Engineer: The target is a DUF971 domain-containing protein from a Chloroflexota bacterium.

Target sequence: MCAPCLHGASEIVGATHMTETSPASTPTDIEMDTRGRRLRFVWADGRRSDYDWEYLRWRCPCATCSGEGEFAGELKDRTELQPEEIEMVDIELVGRYAVKPIWRNGHDTGLYTFRNLRALAEMDNLLS

Starting minibinder: QRYRLPATLMVYLLVRFKGRTYRFYAYWDPEEEEIVALEADEPLSEADMAEIRRLIRRYLAAQ

Computed backbone of the complex, before any changes:
């Protein structure tokens, strides 16, 4: 005789603990440092990275700034940014995979994935 | 503004739900006992996802 709780019940029938995701692209701490004008990361592998606000603004990945398809992006030919374009006023987490800076001029379309931020830090020697 | 993001464990689960078996990846925070993210390998309704999330959370918290 089947027990009613086993027949038609919703249940976990198998579970396997996987290894942790890559510690190198998994942040454990994110800080907007207004005095230093930096965005600071601590990664699960124990490394740290710091990003100047203007550095990030020039590298905004959104389609308007960096381009898409044949559109080269609005920052391609710029040689300077205005103060309100490089003033970070807030940050928002997007899921568990990205951070979105909010700039004083209202620009808020740049989703910087943690993988991309880690890659930038490795490429440009921002890790310590 | 500052965010503290605890490290998570990834757990692969087989879930029997409404007569079918589904495959899930759960990103589990063992300190807070919360599922930080949940991914199914096929689409499910929001209601079904919510019910499965509760089932998985209870299972992982009991481990």

Analyst: Every structure and binding outcome here is a prediction, with no experiment behind it.

Engineer: Is there any binding penalty from M10P in the binder's second strand?

Analyst: Yes, a penalty is predicted. M10 rests against target M18 and shares a backbone hydrogen bond with it. Proline shortens the side chain and restricts the backbone, but the mutant has no reliable pose to show whether either matters. The starting design stays.

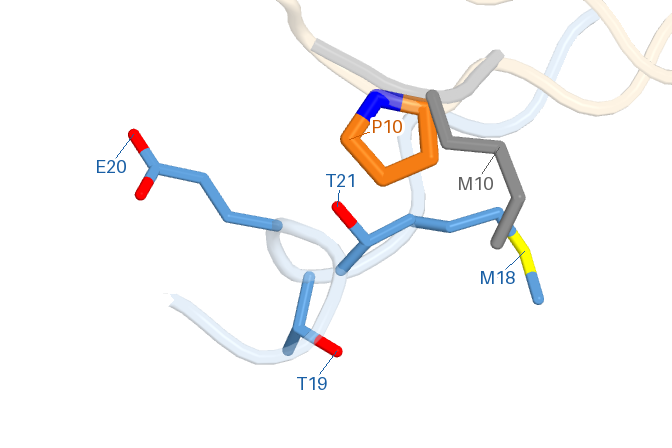
M10P overlaid on the earlier pose, with the old side chain gray, the new one orange and target M18, T19, E20 and T21 blue. These views use one predicted model apiece and draw its polar contacts as dashes; the text counts only contacts that most of the models share.

Engineer: Do R2H, Y3Q, R4N and Y27M together weaken or strengthen binding?

Analyst: They greatly weaken predicted binding and are dropped. In the binder's first strand, R2 and R4 form salt bridges with target D29, and Y3 lies against target I91 and L93. Binder Y27 has no steady contact. No convincing pose remains, plausibly because the positive charges and Y3's ring disappear together.

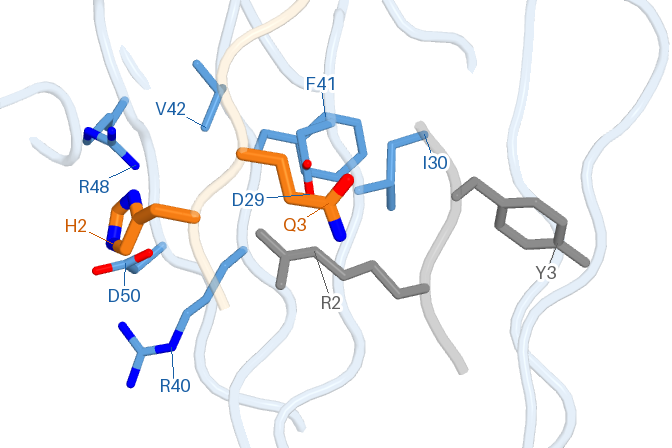
Y3Q and R2H overlaid on the earlier pose, with target residues including D29 and I30.

Engineer: I need a binder at least as good as the best design so far. Does L9E clear that bar?

Analyst: Yes, it roughly matches it in predicted binding. L9, in the second strand, has no lasting target contact. Glutamate adds a hydrogen bond to target H17, while binder R16 loses its packing against target V13. The two may offset each other, and L9E is not kept.

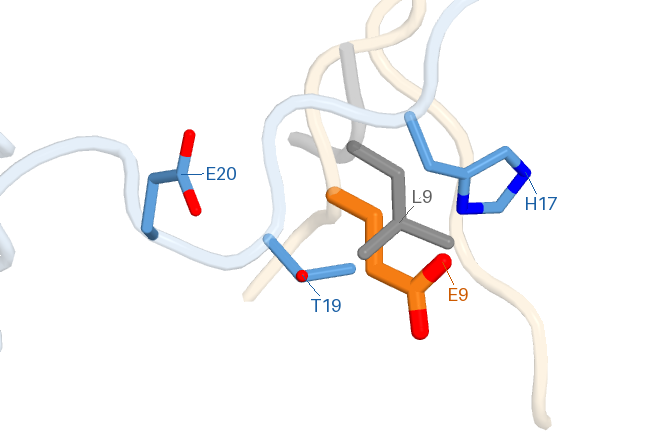
L9E with target H17, T19 and E20.

Engineer: Is there a binding cost to T8L, Y12L and Y59W?

Analyst: None is predicted, and no bonus either. In the binder's loop, L8 gains backbone hydrogen bonds to target T21 and S22 and leans on target R96. Binder L12 packs against target T16 in place of M18, and binder W59 keeps the tyrosine's partners. However, binder M10 trades target M18 for T19, and binder L5 loses target I30. This looks like an even exchange, and the starting design stays.

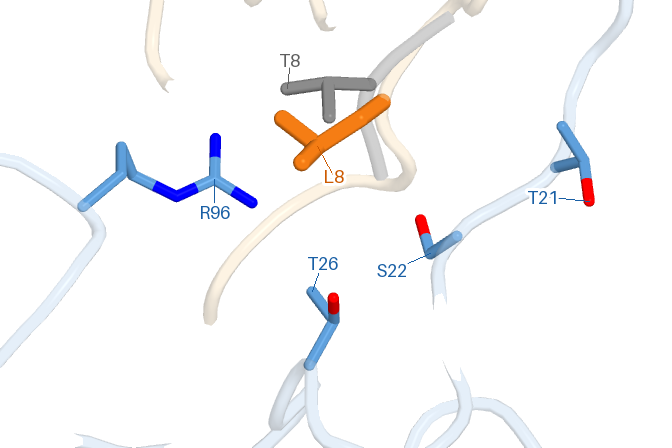
T8L with target T21, S22, T26 and R96.

Engineer: Do T8D, V15Y and K18H strengthen binding or weaken it?

Analyst: They weaken it sharply in the prediction and are discarded. Binder T8 and K18 only graze the target, whereas V15, in the second strand, sits against target I12. Tyrosine may be too bulky there, but without a dependable pose or separate mutants, that is a guess.

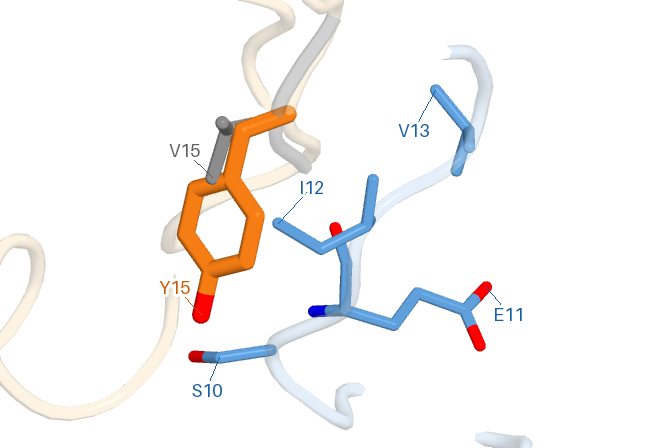
V15Y overlaid on the earlier pose, with target S10, E11, I12 and V13.

Engineer: Does the mutant with Y3R, F17Y and V36I at least equal the best design so far?

Analyst: No, its predicted binding falls far short, with no trustworthy pose. Binder F17 and V36 hardly reach the target, so I suspect Y3R, which puts a charge where a ring meets the target's hydrophobic I91 and L93. This mutant doesn't isolate it, though.

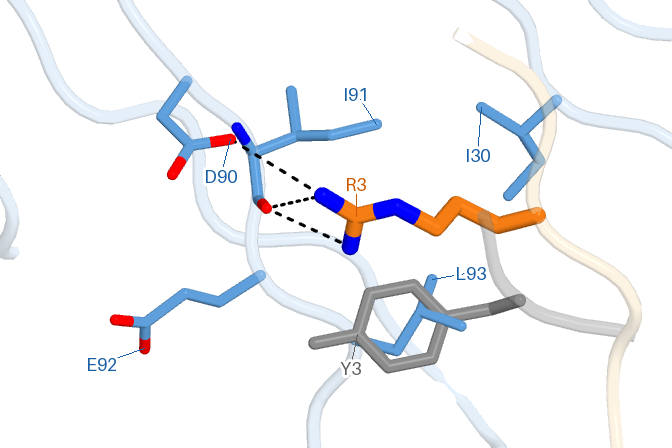
Y3R with target I30, I91 and L93.

Engineer: Any binding penalty from M10R, L14P and Y59F?

Analyst: Yes, binding is predicted to suffer, and the placement becomes uncertain. Binder L14 pairs its backbone with target V13 and G14, and proline lacks the amide hydrogen such pairing often uses. That is a plausible cause, although the other mutations also alter side chains that touch target M18, I12 and A15.

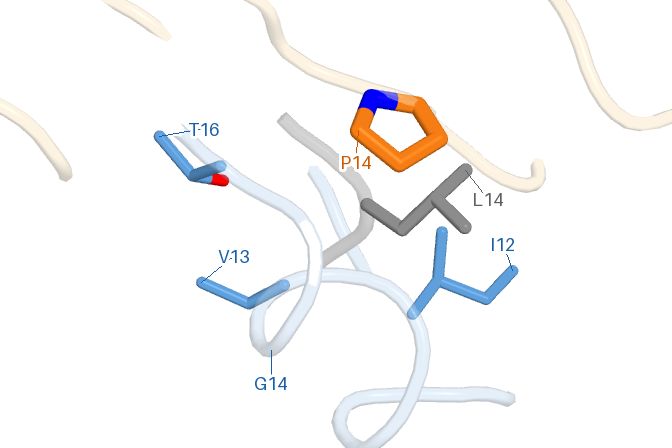
L14P with target I12, V13, G14 and T16.

Engineer: Do Q1P, M10P, Y12L and F17H weaken or strengthen binding?

Analyst: They strengthen predicted binding, and all four carry forward. At the binder's tip, P1 keeps the backbone bond to target M32 and the contact with I91, and now packs against M32 too. Binder H17 hydrogen-bonds to target S10, which phenylalanine only brushes. Binder P10 and L12 keep their backbone bonds and their packing on target M18, and P10 also reaches target T21. Elsewhere, binder Y25 gains target M18 while binder V15 loses its packing on target I12. M10P hurts alone, so its effect seems to depend on the accompanying mutations.

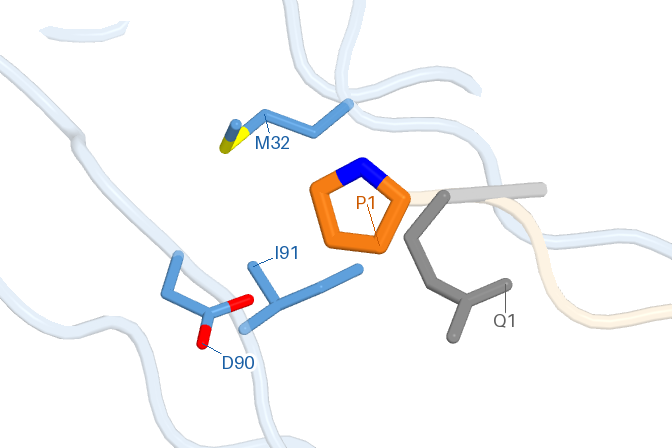
Q1P with target M32, D90 and I91.

Engineer: Does L13F clear the bar set by that design?

Analyst: Yes, it surpasses it in predicted binding and is kept. Both side chains reach from the second strand to target I12 and A15, and the larger ring may cover that hydrophobic patch better. Binder E39 also gains a salt bridge to target R96, while binder P10 loses target T21, so the benefit may not be purely local.

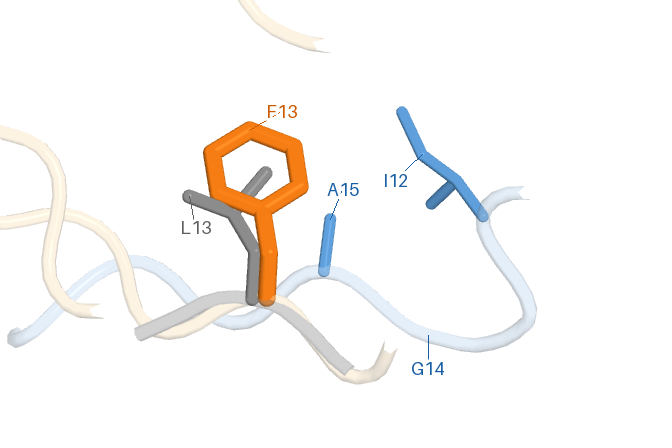
L13F with target I12, G14 and A15, the old binder overlaid on the new pose.

Engineer: Does A7S carry a binding penalty?

Analyst: Yes, a predicted one, so alanine stays. Either residue in this binder loop only skims target T26, T28 and A44, and binder E51 even gains a hydrogen bond to the backbone of target S10. The contacts don't explain the loss.

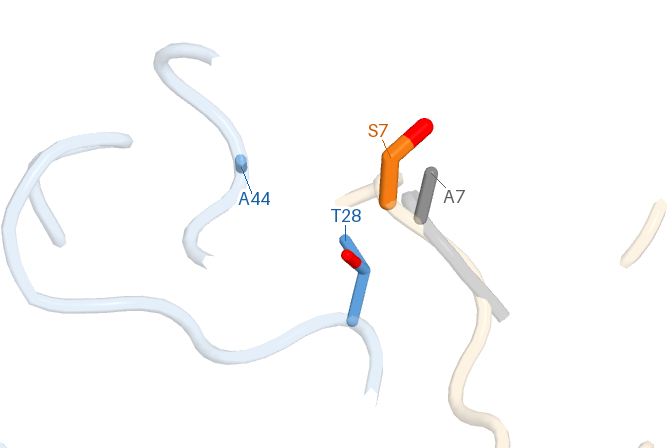
A7S with target T28 and A44.

Engineer: Is binding weaker or stronger with L5M, L14F, V15Y and L55F?

Analyst: Far weaker, by prediction, and no credible pose emerges. Binder L5 nestles against target P27, T28 and I30, while L55, on the binder's helix, meets target S10, E11 and I12. Three new aromatic rings near target S10 through G14 may crowd that stretch. V15Y again appears in a large loss, but again with other mutations.

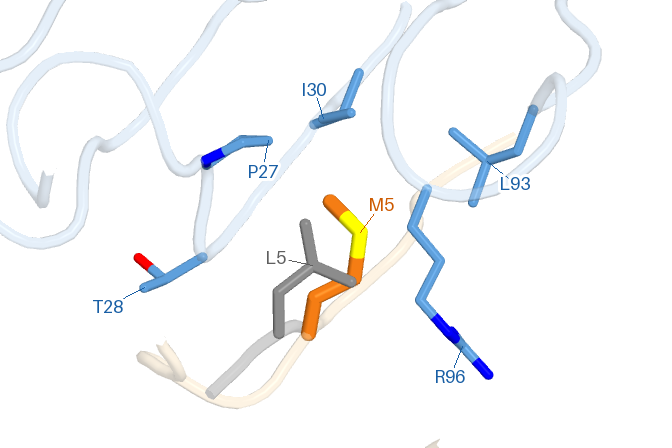
L5M with target P27, T28, I30, L93 and R96.

Engineer: Does the mutant with P6L, L14F and E39I hold up against the best design so far?

Analyst: No, it falls short in computed binding. Binder F14 keeps the backbone pairing and adds packing against target G14, and the binder's loop position 6 stays marginal. I39 loses the salt bridge to target R96. That loss, or a looser loop without proline, could be responsible.

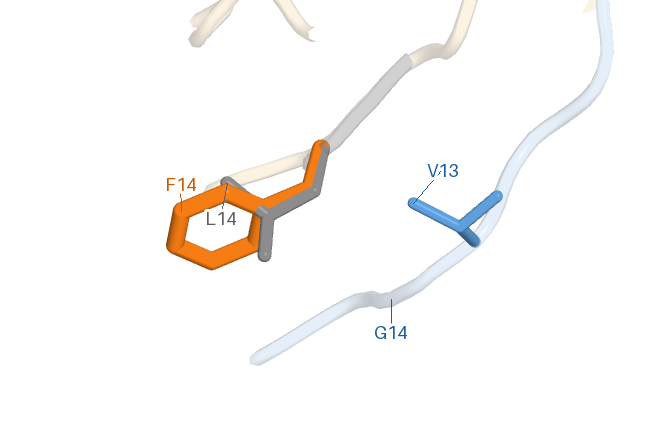
L14F with target V13 and G14, the old binder overlaid on the new pose.

Engineer: Any binding penalty from Y3V alone?

Analyst: Yes, a large predicted penalty. Binder Y3 pairs its backbone with target I30, packs against target I91 and L93, and hydrogen-bonds to I91's backbone. With valine, the binder has no clear placement. Valine is hydrophobic and suits strands, so the position appears to need more, probably tyrosine's reach, ring or hydroxyl.

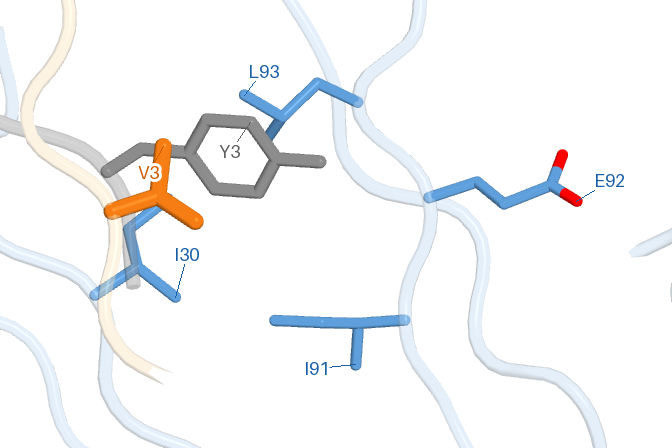
Y3V with target I30, I91, E92 and L93.

Engineer: Do Y3H, R4K, L9M and V11Q weaken or strengthen binding?

Analyst: They weaken modelled binding severely. Binder H3 still touches target I91 and L93 but lacks tyrosine's hydrogen bond to I91, and binder K4 meets target D29 without a salt bridge. Binder M9 shifts from target T21 and T26 to P23, while binder Q11 stays on target H17. The binder's P1 also loses target I91, and its P10 loses target M18. Several losses probably add up.

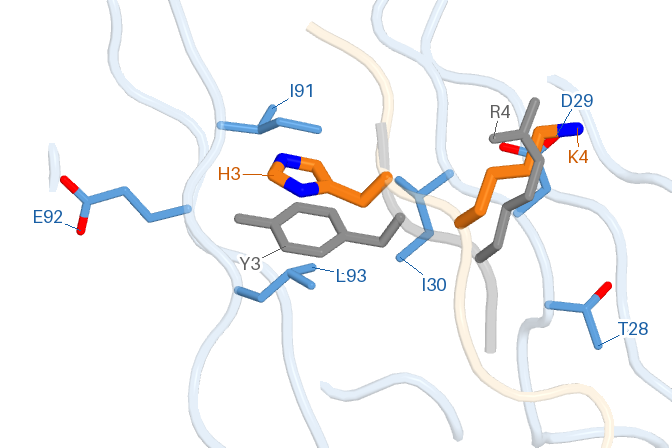
Y3H and R4K with target D29, I30, I91 and L93.

Engineer: Is the mutant with F13G, E39D and Y59E at least as good as the best design so far?

Analyst: No, its expected binding is far poorer, and its pose is unresolved. Binder F13 and Y59 both cover target I12 and A15. Glycine removes one ring and glutamate replaces the other with a charge, which likely suits that patch badly. The shorter D39 may also struggle to reach target R96.

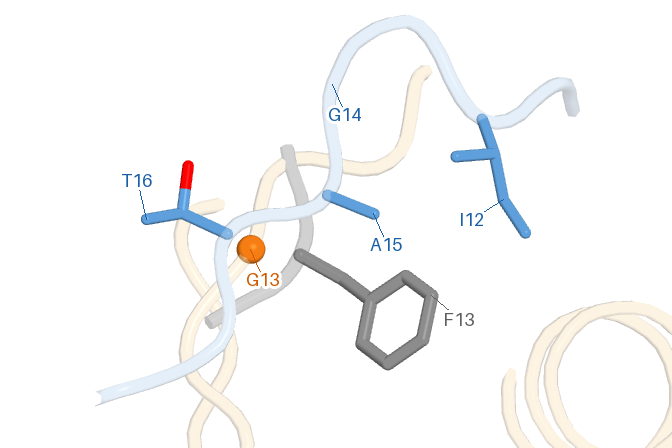
F13G overlaid on the earlier pose, with target I12, G14, A15 and T16.

Engineer: Is there a binding penalty from R4H, A7I and A37E?

Analyst: None; a bonus is predicted, and all three are kept. Binder I7 packs against target T28 and A44, which alanine scarcely reaches. In the binder's fourth strand, E37 takes over from E39 in the salt bridge to target R96, and binder T8 hydrogen-bonds to that arginine too. Binder H4 exchanges the salt bridge with target D29 for a hydrogen bond to the backbone of target T28. The gains seem to outweigh the lost bridges, but no single mutation can take the credit.

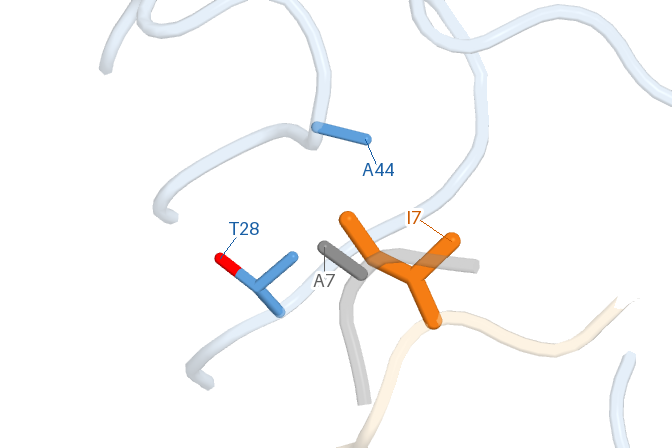
A7I with target T28 and A44.

Engineer: Which way do R2F, I7E, L14G and V15M move binding?

Analyst: Steeply down in the prediction, leaving no reliable pose. R2F removes the charge that pairs with target D29, and I7E puts an acid where isoleucine meets target T28 and A44. L14G may loosen the strand paired with target V13 and G14, while binder V15 has little contact to lose. These effects can't be separated.

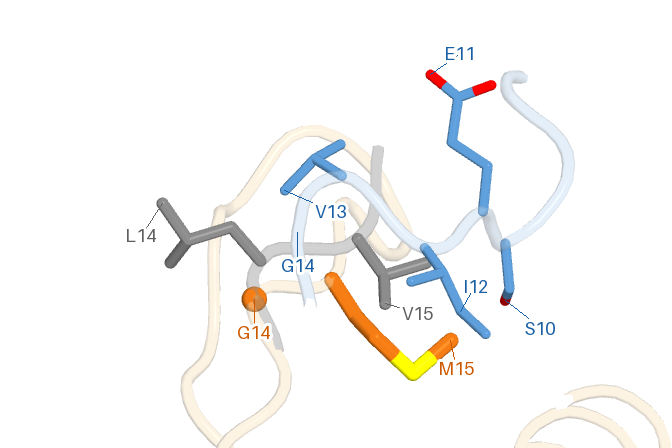
L14G and V15M with target S10 through G14.

Engineer: Does the mutant with I7R, E32R and Y59W meet the standard of the best design so far?

Analyst: Yes, it exceeds it in predicted binding, and all three carry forward. Binder R7 keeps target A44, trades packing on T28 for P23, and forms a salt bridge with target E20. Arginine's long stem and charged tip may suit this mixed surface, though its effect isn't isolated. Binder R32 makes no steady contact, like the glutamate it replaces, and W59 covers target I12 and A15 as tyrosine does.

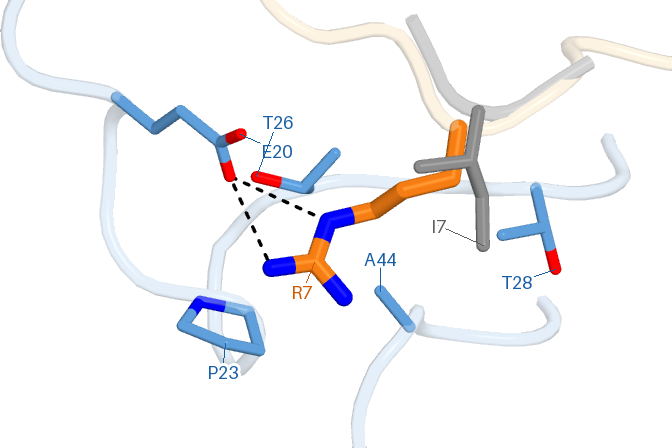
I7R with target E20, P23, T26, T28 and A44.

Engineer: Which design is best overall?

Analyst: That one. It carries Q1P, R4H, A7R, M10P, Y12L, L13F, F17H, E32R, A37E and Y59W. Its modelled interface is confident, and its predicted binding is far better than the starting design's.

Final sequence: PRYHLPRTLPVLFLVRHKGRTYRFYAYWDPEREEIVELEADEPLSEADMAEIRRLIRRWLAAQ

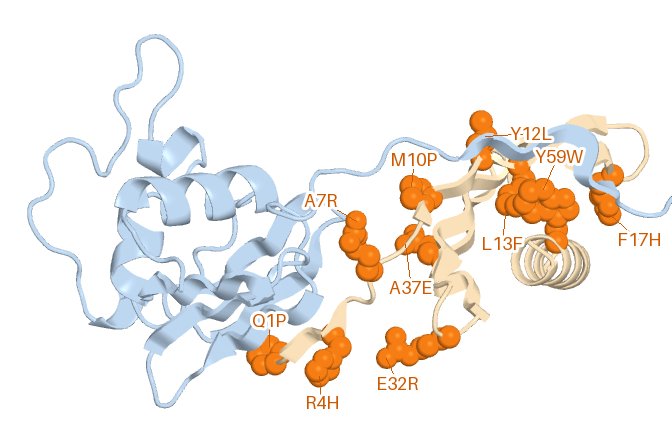
The whole final complex, with the target pale blue, the binder pale orange and side chains that differ from the start as orange spheres.

Engineer: What does this target want from a binder?

Analyst: The predictions favor two binder strands that pair backbone to backbone with the target, one along target T28 to M32 and the other along target E11 to M18. On the first, they favor tyrosine at position 3 against target I91 and L93, since every mutant replacing it fares far worse. Beside it, the best design has hydrophobic L5, with R2 and H4 as polar partners for target D29.

They also favor hydrophobic cover for target I12 and A15, supplied by binder F13, L55 and an aromatic residue at 59. The improved combinations offer a long side chain at binder position 7, an acid near target R96, a hydrogen-bonding residue at binder position 17, and packing around target M18.

They disfavor shrinking or charging those aromatic positions, serine at binder position 7, and M10P alone. Proline or glycine at binder position 14 and bulkier residues at 15 also look risky, though that evidence comes only from combined mutations.